Engineer: What surface of the target does the binder cover?

Analyst: A stretch of beta sheet, its flanking helices and loops, and an acidic tail on RraB, the ribonuclease E inhibitor from Gilliamella. The structures and binding effects, however plausible, are computed rather than measured.

Engineer: The target sequence is: MKDQILLAQQNTLEIIENLLQDGSDPHALYIIEHHISSQHFDKLEKVAVEAYKLGYEATDPDEDIDDAGNAIIGFDIVAECPLDAKLINAQIEQIVTLANQFGVHYDGWGTYFEDGSDEIFDDIFEEETLH

The starting minibinder, 81 residues long, is: PPPGAQPAMTAAEFPVMLELYHWLRRQERALLAETGDENNPRVRELREAADYLEARARRFLRWEEARAGLLPDIKYYGAPQ

This is the structural model for those sequences.
């Protein structure tokens, strides 16, 4: 149990340092996505319920095929946080604990790059009274 | 609440917060025009509040795209193996 948590946490600081070195904004809030998967949707659902009680959100489930050719279901358990190893590792501990409690697989965590250059939404934030 | 989390902006909150954002920018511009001083503490407070709402609203929009499957797949770290 503790071994699985430590394995999931062991590279968090290095990953964060690489993201910051690559230009990630150290003051932004990041959407952190923890992926879980199982052949048994009812187990995943129980994890999602407990994570929801803790304040996480869950994405829609997706289906894939595992290495043995069986259908596998997965989705993300999601929260935001600063790009801080202690905070992300605390989230990992919570989600890995739930995954182990209900017998689902923890597939890791990820986030999207945030550098302040997201122009796709600029028109929404432009002043309406230009000119 | 999850460690480090702040409350996410909801779909019901987004249009209200966008209206507030635009109102703050209008107040910032009006006060700057009145005082002529971009370092005025009240101008800076309005700017900082608007900047905060903009960042939160942009995050909401990215999250909406992620839920719709419009953002690229991400790399996952920390899988036990």
């Amino acid at each position: 149990m503790k071994d699985q948590i430590l394995l999931a946490q062991q590279n968090t600081l290095e990953i964060i340092e690489n993201l910051l070195q690559d230009g990630s904004d150290p003051h932004a809030l990041y959407i952190i996505e923890h992926h879980i998967s199982s052949q048994h949707f009812d187990k995943l659902e129980k994890v999602a319920v407990e994570a929801y009680k803790l304040g996480y959100e869950a994405t829609d489930p997706d289906e894939d095929i595992d290495d043995a050719g069986n259908a596998i279901i997965g989705f993300d358990i999601v929260a935001e946080c600063p790009l801080d190893a202690k905070l992300i590792n605390a989230q990992i501990e919570q989600i890995v604990t739930l995954a182990n409690q209900f017998g689902v697989h923890y597939d890791g965590w990820g986030t999207y790059f945030e550098d302040g250059s997201d122009e796709i939404f600029d028109d929404i934030f432009e002043e309406e009274t230009l000119h | 609440p999850p460690p480090g989390a702040q409350p996410a902006m909801t779909a019901a909150e987004f249009p209200v917060m966008l209206e507030l954002y635009h109102w703050l920018r209008r107040q910032e511009r009006a006060l700057l025009a009145e005082t002529g001083d971009e370092n005025n503490p009240r101008v800076r407070e309005l700017r900082e509040a608007a900047d905060y709402l903009e960042a939160r609203a942009r995050r909401f929009l990215r999250w909406e795209e992620a839920r719709a499957g419009l953002l690229p797949d991400i790399k996952y770290y920390g899988a036990p193996q």

Each substitution is made in the binder and judged against the baseline, the best design so far. Is Glu54 to Lys an upgrade or a downgrade?

Analyst: Neither; a predicted sideways move. The binder has no reliable placement with either charge at this second-helix position, so the starting design stays.

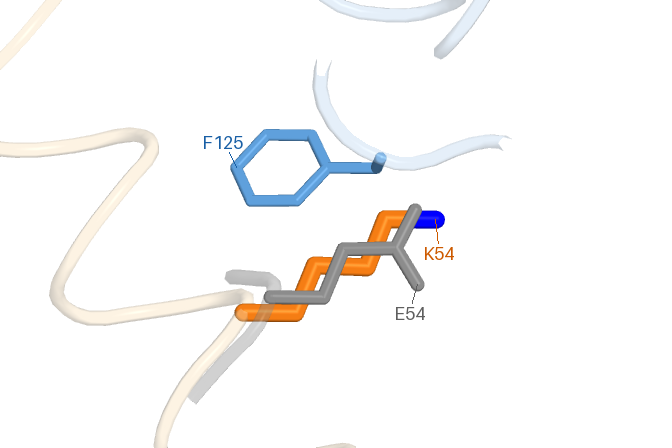
Glu54 to Lys near target Phe125, with the old binder laid onto the new pose, the old side chain gray, the new orange and target residues blue. In every panel, a dashed line is a polar contact in that particular model; the description keeps to bonds found in a majority of the models.

Engineer: Should Ala8 to Pro be considered a gain-of-binding variant?

Analyst: Yes, it gains predicted binding and becomes the baseline. The binder now takes a definite position, with Pro8 against target Ile31, Glu57 and Val78. Proline restricts the backbone, which may steady the binder's opening loop over this partly hydrophobic patch.

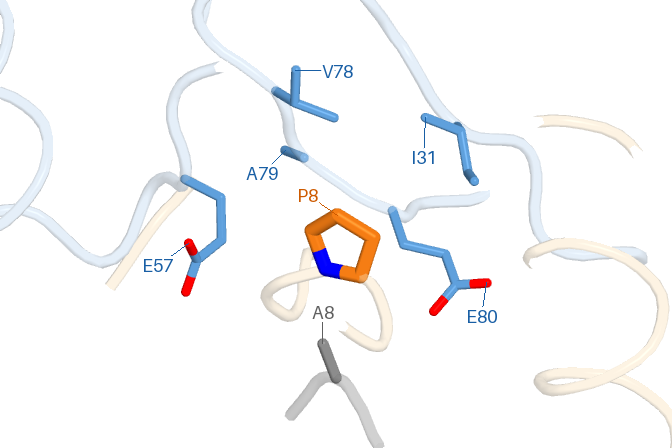
Ala8 to Pro, with target Ile31, Glu57 and Val78.

Engineer: How do Thr10 to Ile and Glu54 to Gly alter recognition of the target?

Analyst: Predicted recognition worsens sharply. In the baseline, loop residue Thr10 grazes target Glu57 and Glu54 rests on target Phe125; the variant cannot be placed reliably. Glycine may loosen the helix, but the two effects are not separated.

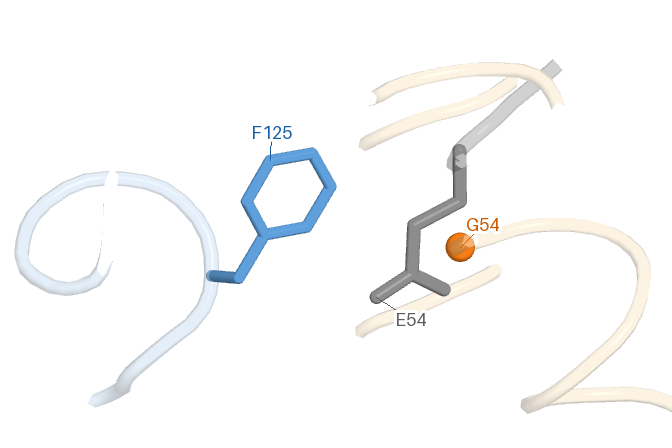
Glu54 to Gly, with target Phe125.

Engineer: Is Gly4 to Trp with Tyr77 to Met enhancing, neutral or detrimental for affinity?

Analyst: Strongly detrimental in the prediction, leaving no clear pose. Loop residue Gly4 skims target Glu80, Cys81, Pro82 and Leu87, where tryptophan may not fit. Tyr77, in the binder's strand, lies against target Ile15 and Trp109 and pairs with the latter's backbone. Either added bulk or the lost ring could be responsible.

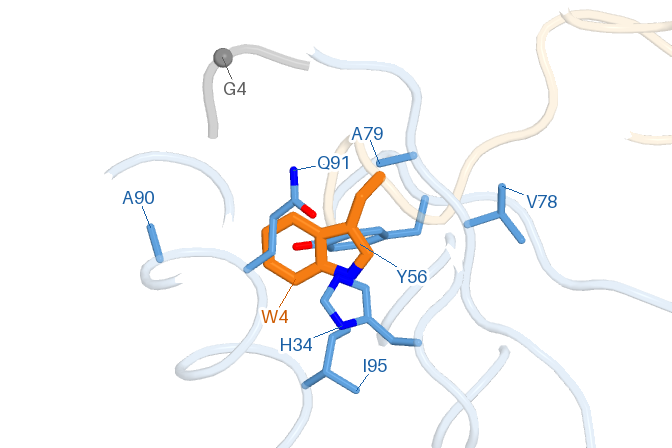
Gly4 to Trp laid onto the earlier pose, with target Tyr56, Ala79 and Gln91.

Engineer: Does Tyr76 to Trp improve complementarity?

Analyst: No, modelled binding worsens greatly. This strand tyrosine hydrogen-bonds to target His35 and Asp76 and touches target Gly108 and Trp109. Tryptophan is larger and lacks the hydroxyl, which may explain why docking becomes uncertain on this baseline.

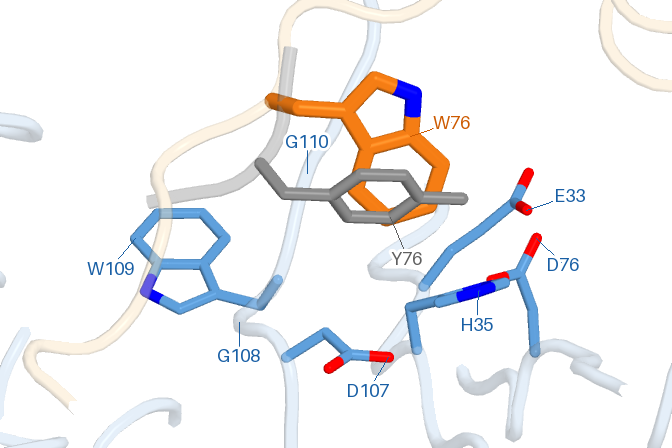
Tyr76 to Trp, with target His35, Asp76 and Trp109.

Engineer: Is binding preserved, improved or reduced following Ala66 to His?

Analyst: Reduced, by prediction. Ala66, in the second helix, sits against target Tyr112. Histidine leaves no dependable pose, perhaps because its polar ring suits that contact poorly.

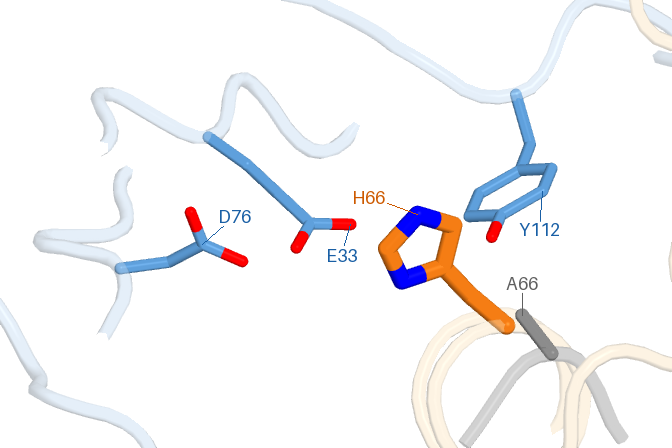
Ala66 to His laid onto the earlier pose, with target Glu33, Asp76 and Tyr112.

Engineer: Is Arg58 to Tyr an upgrade or a downgrade?

Analyst: A large predicted downgrade. From the second helix, Arg58 forms salt bridges with target Asp118 and Asp122, hydrogen-bonds to the former's backbone and leans on target Phe125. Tyrosine offers this acidic tail no positive charge, a likely reason the binder no longer settles.

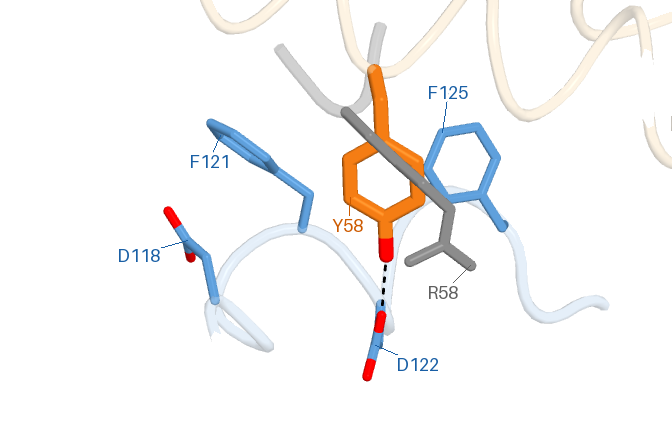
Arg58 to Tyr, with target Asp118, Asp122 and Phe125.

Engineer: Should Glu54 to Ile count as a gain-of-binding variant?

Analyst: No, predicted binding falls steeply, and placement is uncertain. A hydrophobic residue might seem suited to target Phe125, which Glu54 touches. Isoleucine's branching near the backbone may suit the helix less well, but the contacts do not explain the loss.

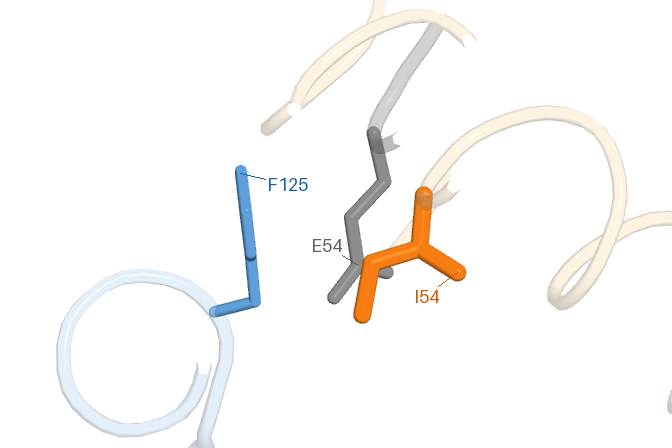
Glu54 to Ile, with target Phe125.

Engineer: How does Pro7 to Arg alter recognition?

Analyst: Predicted recognition improves greatly, making this the baseline. Pro7 only brushes the target from the opening loop. Arg7 hydrogen-bonds to the backbones of target Tyr52 and Tyr56, lies along Gly55 and forms a salt bridge with Glu57. Its reach and charged tip probably suit those carbonyls and the neighbouring acid. Binder Pro1 also gains contacts, while Pro2 leaves target Tyr56.

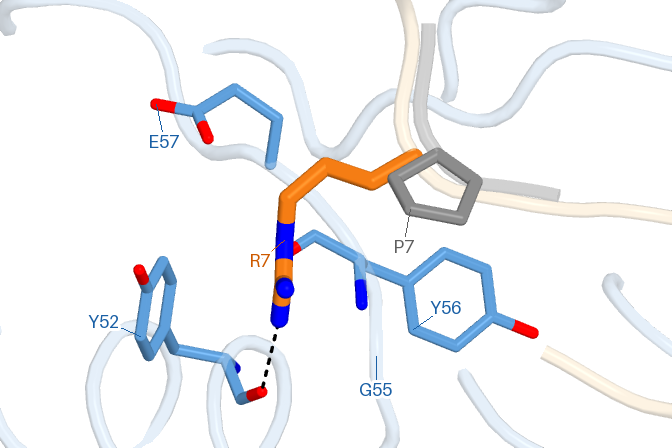
Pro7 to Arg, with target Tyr52, Gly55, Tyr56 and Glu57.

Engineer: Classify Arg7 to Asp with Ala55 to Tyr: enhancing, neutral or detrimental?

Analyst: Severely detrimental to computed affinity, with no trustworthy pose. Aspartate cannot replace Arg7's bonds and may repel target Glu57. Tyrosine could also crowd target Leu29, which Ala55 touches from the second helix. Neither can be blamed alone.

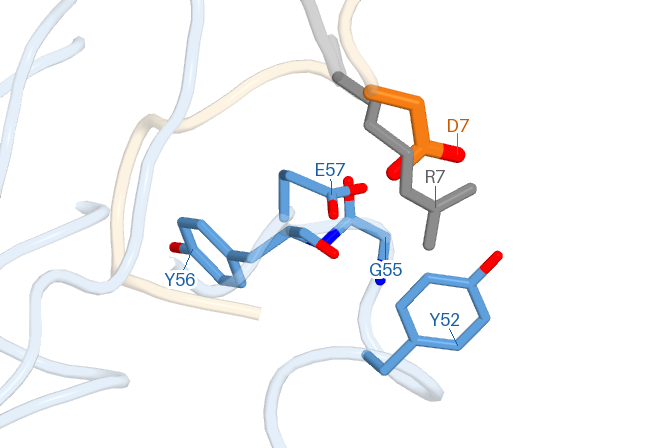
Arg7 to Asp laid onto the earlier pose, with target Tyr52, Tyr56 and Glu57.

Engineer: Do Arg7 to Trp and Lys75 to His improve complementarity?

Analyst: No, expected binding is much worse, and the pose is unresolved. Tryptophan has bulk but lacks arginine's charge for target Glu57. Loop residue Lys75 only skirts target Trp109, Gly110 and Thr111, so losing Arg7 seems the likelier cause, though it is not isolated.

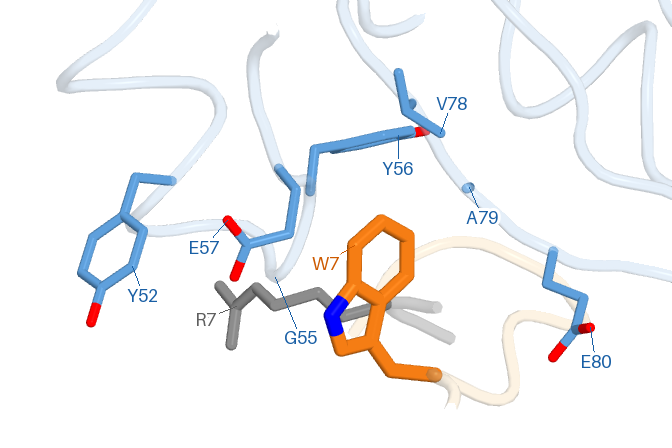
Arg7 to Trp, with target Tyr52, Tyr56 and Glu57.

Engineer: Is binding preserved, improved or reduced following Ile74 to Val and Tyr76 to Trp?

Analyst: Greatly improved in the prediction, and both enter the baseline. Loop residue Ile74 covers target Glu33, Gly110, Thr111 and Tyr112, whereas the smaller Val74 keeps only Tyr112. Trp76 takes over that whole patch, leaving the tyrosine's site by target His35 and Asp76.

Tryptophan alone scores badly on the earlier baseline, so valine plausibly makes room for it, although Arg7 is now present too. The strand appears to slide: binder Tyr77 now pairs with the backbone of target Thr111 instead of Trp109.

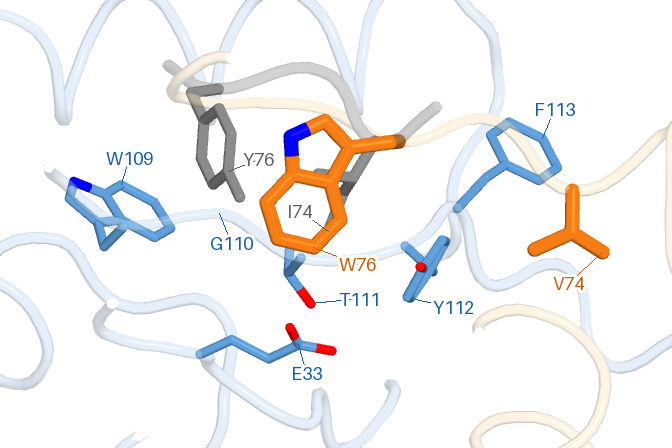
Ile74 to Val and Tyr76 to Trp, the old binder laid onto the new pose, with target Glu33, Gly110 and Tyr112.

Engineer: Is Arg29 to Tyr with Tyr77 to Phe an upgrade or a downgrade?

Analyst: A large modelled downgrade. In the first helix, Tyr29 still touches target Glu127 but loses arginine's salt bridge. Phe77 lacks the hydroxyl to bond with target Asp22, and its backbone pairing returns to target Trp109. That hydroxyl may help hold the strand in register, though either substitution could drive the loss.

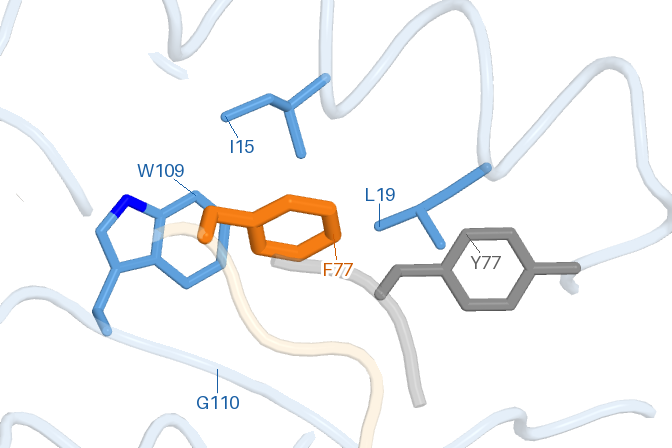
Tyr77 to Phe, the old binder laid onto the new pose, with target Ile15, Leu19 and Trp109.

Engineer: Is Arg56 to Lys with Trp76 to Tyr a gain-of-binding variant?

Analyst: No, it loses predicted binding heavily. In the second helix, Lys56 makes a salt bridge with target Glu80, which Arg56 hardly reaches. But Tyr76 only grazes target Glu33 and Gly110. Underfilling the tryptophan's patch probably outweighs the new bridge, though the effects are not separated.

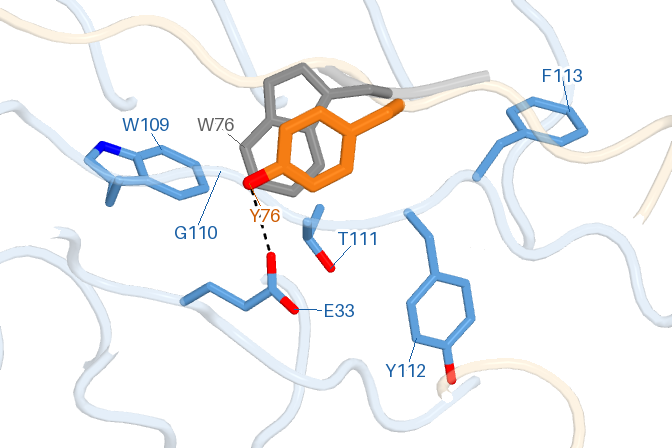
Trp76 to Tyr, with target Glu33, Gly110 and Tyr112.

Engineer: How does Glu54 to Tyr alter recognition?

Analyst: Predicted recognition is about unchanged, so the baseline stays. Tyrosine keeps the contact with target Phe125, while binder Arg58 trades a salt bridge with target Asp122 for one with Glu114. The added ring brings no evident advantage.

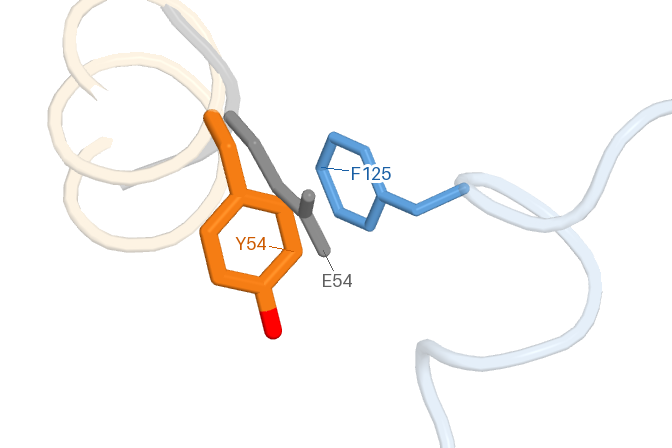
Glu54 to Tyr, with target Phe125.

Engineer: Classify Ala66 to Leu: enhancing, neutral or detrimental?

Analyst: Neutral for computed affinity, and not carried forward. Leucine still meets target Tyr112, with some contacts exchanged elsewhere. Since a larger residue fits here, histidine's trouble may be polarity or shape, although the baselines differ.

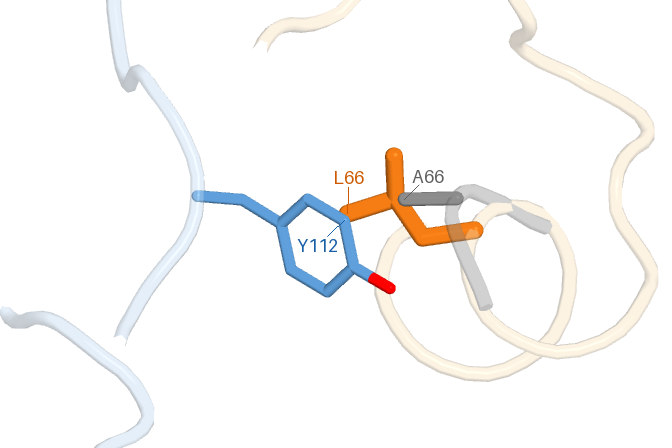
Ala66 to Leu, with target Tyr112.

Engineer: Do Tyr21 to Phe and Arg29 to Glu improve complementarity?

Analyst: No, modelled binding is about the same, and the baseline stands. In the first helix, Phe21 stays against target Phe125 but loses the hydrogen bond to its backbone. Glu29 lets go of target Glu127, which binder Arg25 now touches. Arg29's salt bridge thus looks dispensable, pointing toward Tyr77 to Phe as the costlier half of that earlier pair.

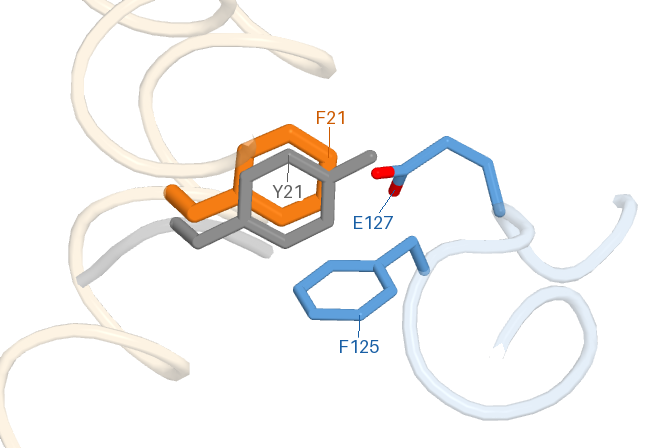
Tyr21 to Phe, with target Phe125 and Glu127.

Engineer: Which design is best overall?

Analyst: The one combining Ala8 to Pro, Pro7 to Arg, Ile74 to Val and Tyr76 to Trp. It has a confidently modelled interface and is predicted to bind far better than the start.

Its sequence is: PPPGAQRPMTAAEFPVMLELYHWLRRQERALLAETGDENNPRVRELREAADYLEARARRFLRWEEARAGLLPDVKWYGAPQ

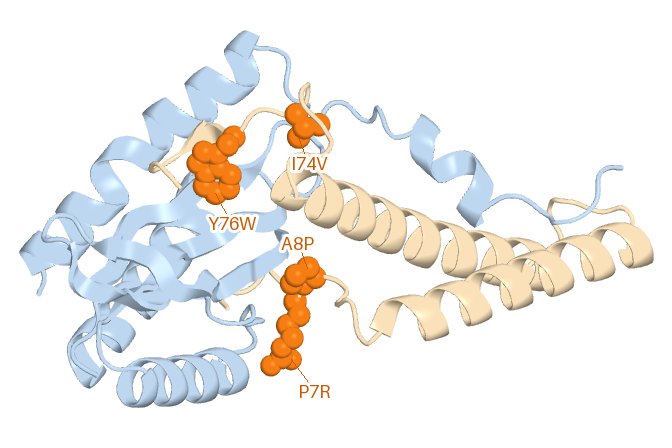
The final complex, with the target pale blue, the binder pale orange and side chains that differ from the start as orange spheres.

Engineer: What does this target want from a binder?

Analyst: The predictions favor three anchors. In the opening loop, they favor arginine at 7 for the target backbone at Tyr52 and Tyr56, and proline at 8 against target Ile31 and Val78.

In the second helix, they favor positive charge at 58 facing target Asp118 and Asp122. Binder Arg59 and Arg62 also form salt bridges, Trp63 lies on the sheet, and Leu18 and Leu61 meet target Phe125, though none of these is varied.

Around the strand, they favor a small valine at 74 together with tryptophan at 76 beside target Tyr112, and tyrosine at 77 reaching target Asp22.

They disfavor isoleucine at binder position 54, tyrosine at 58 and histidine at 66. Paired substitutions also caution against glycine at 54 and replacing Arg7 or Tyr77. Neighbouring positions are best judged together, since the same tryptophan at 76 accompanies a large predicted loss in one setting and a large gain in another.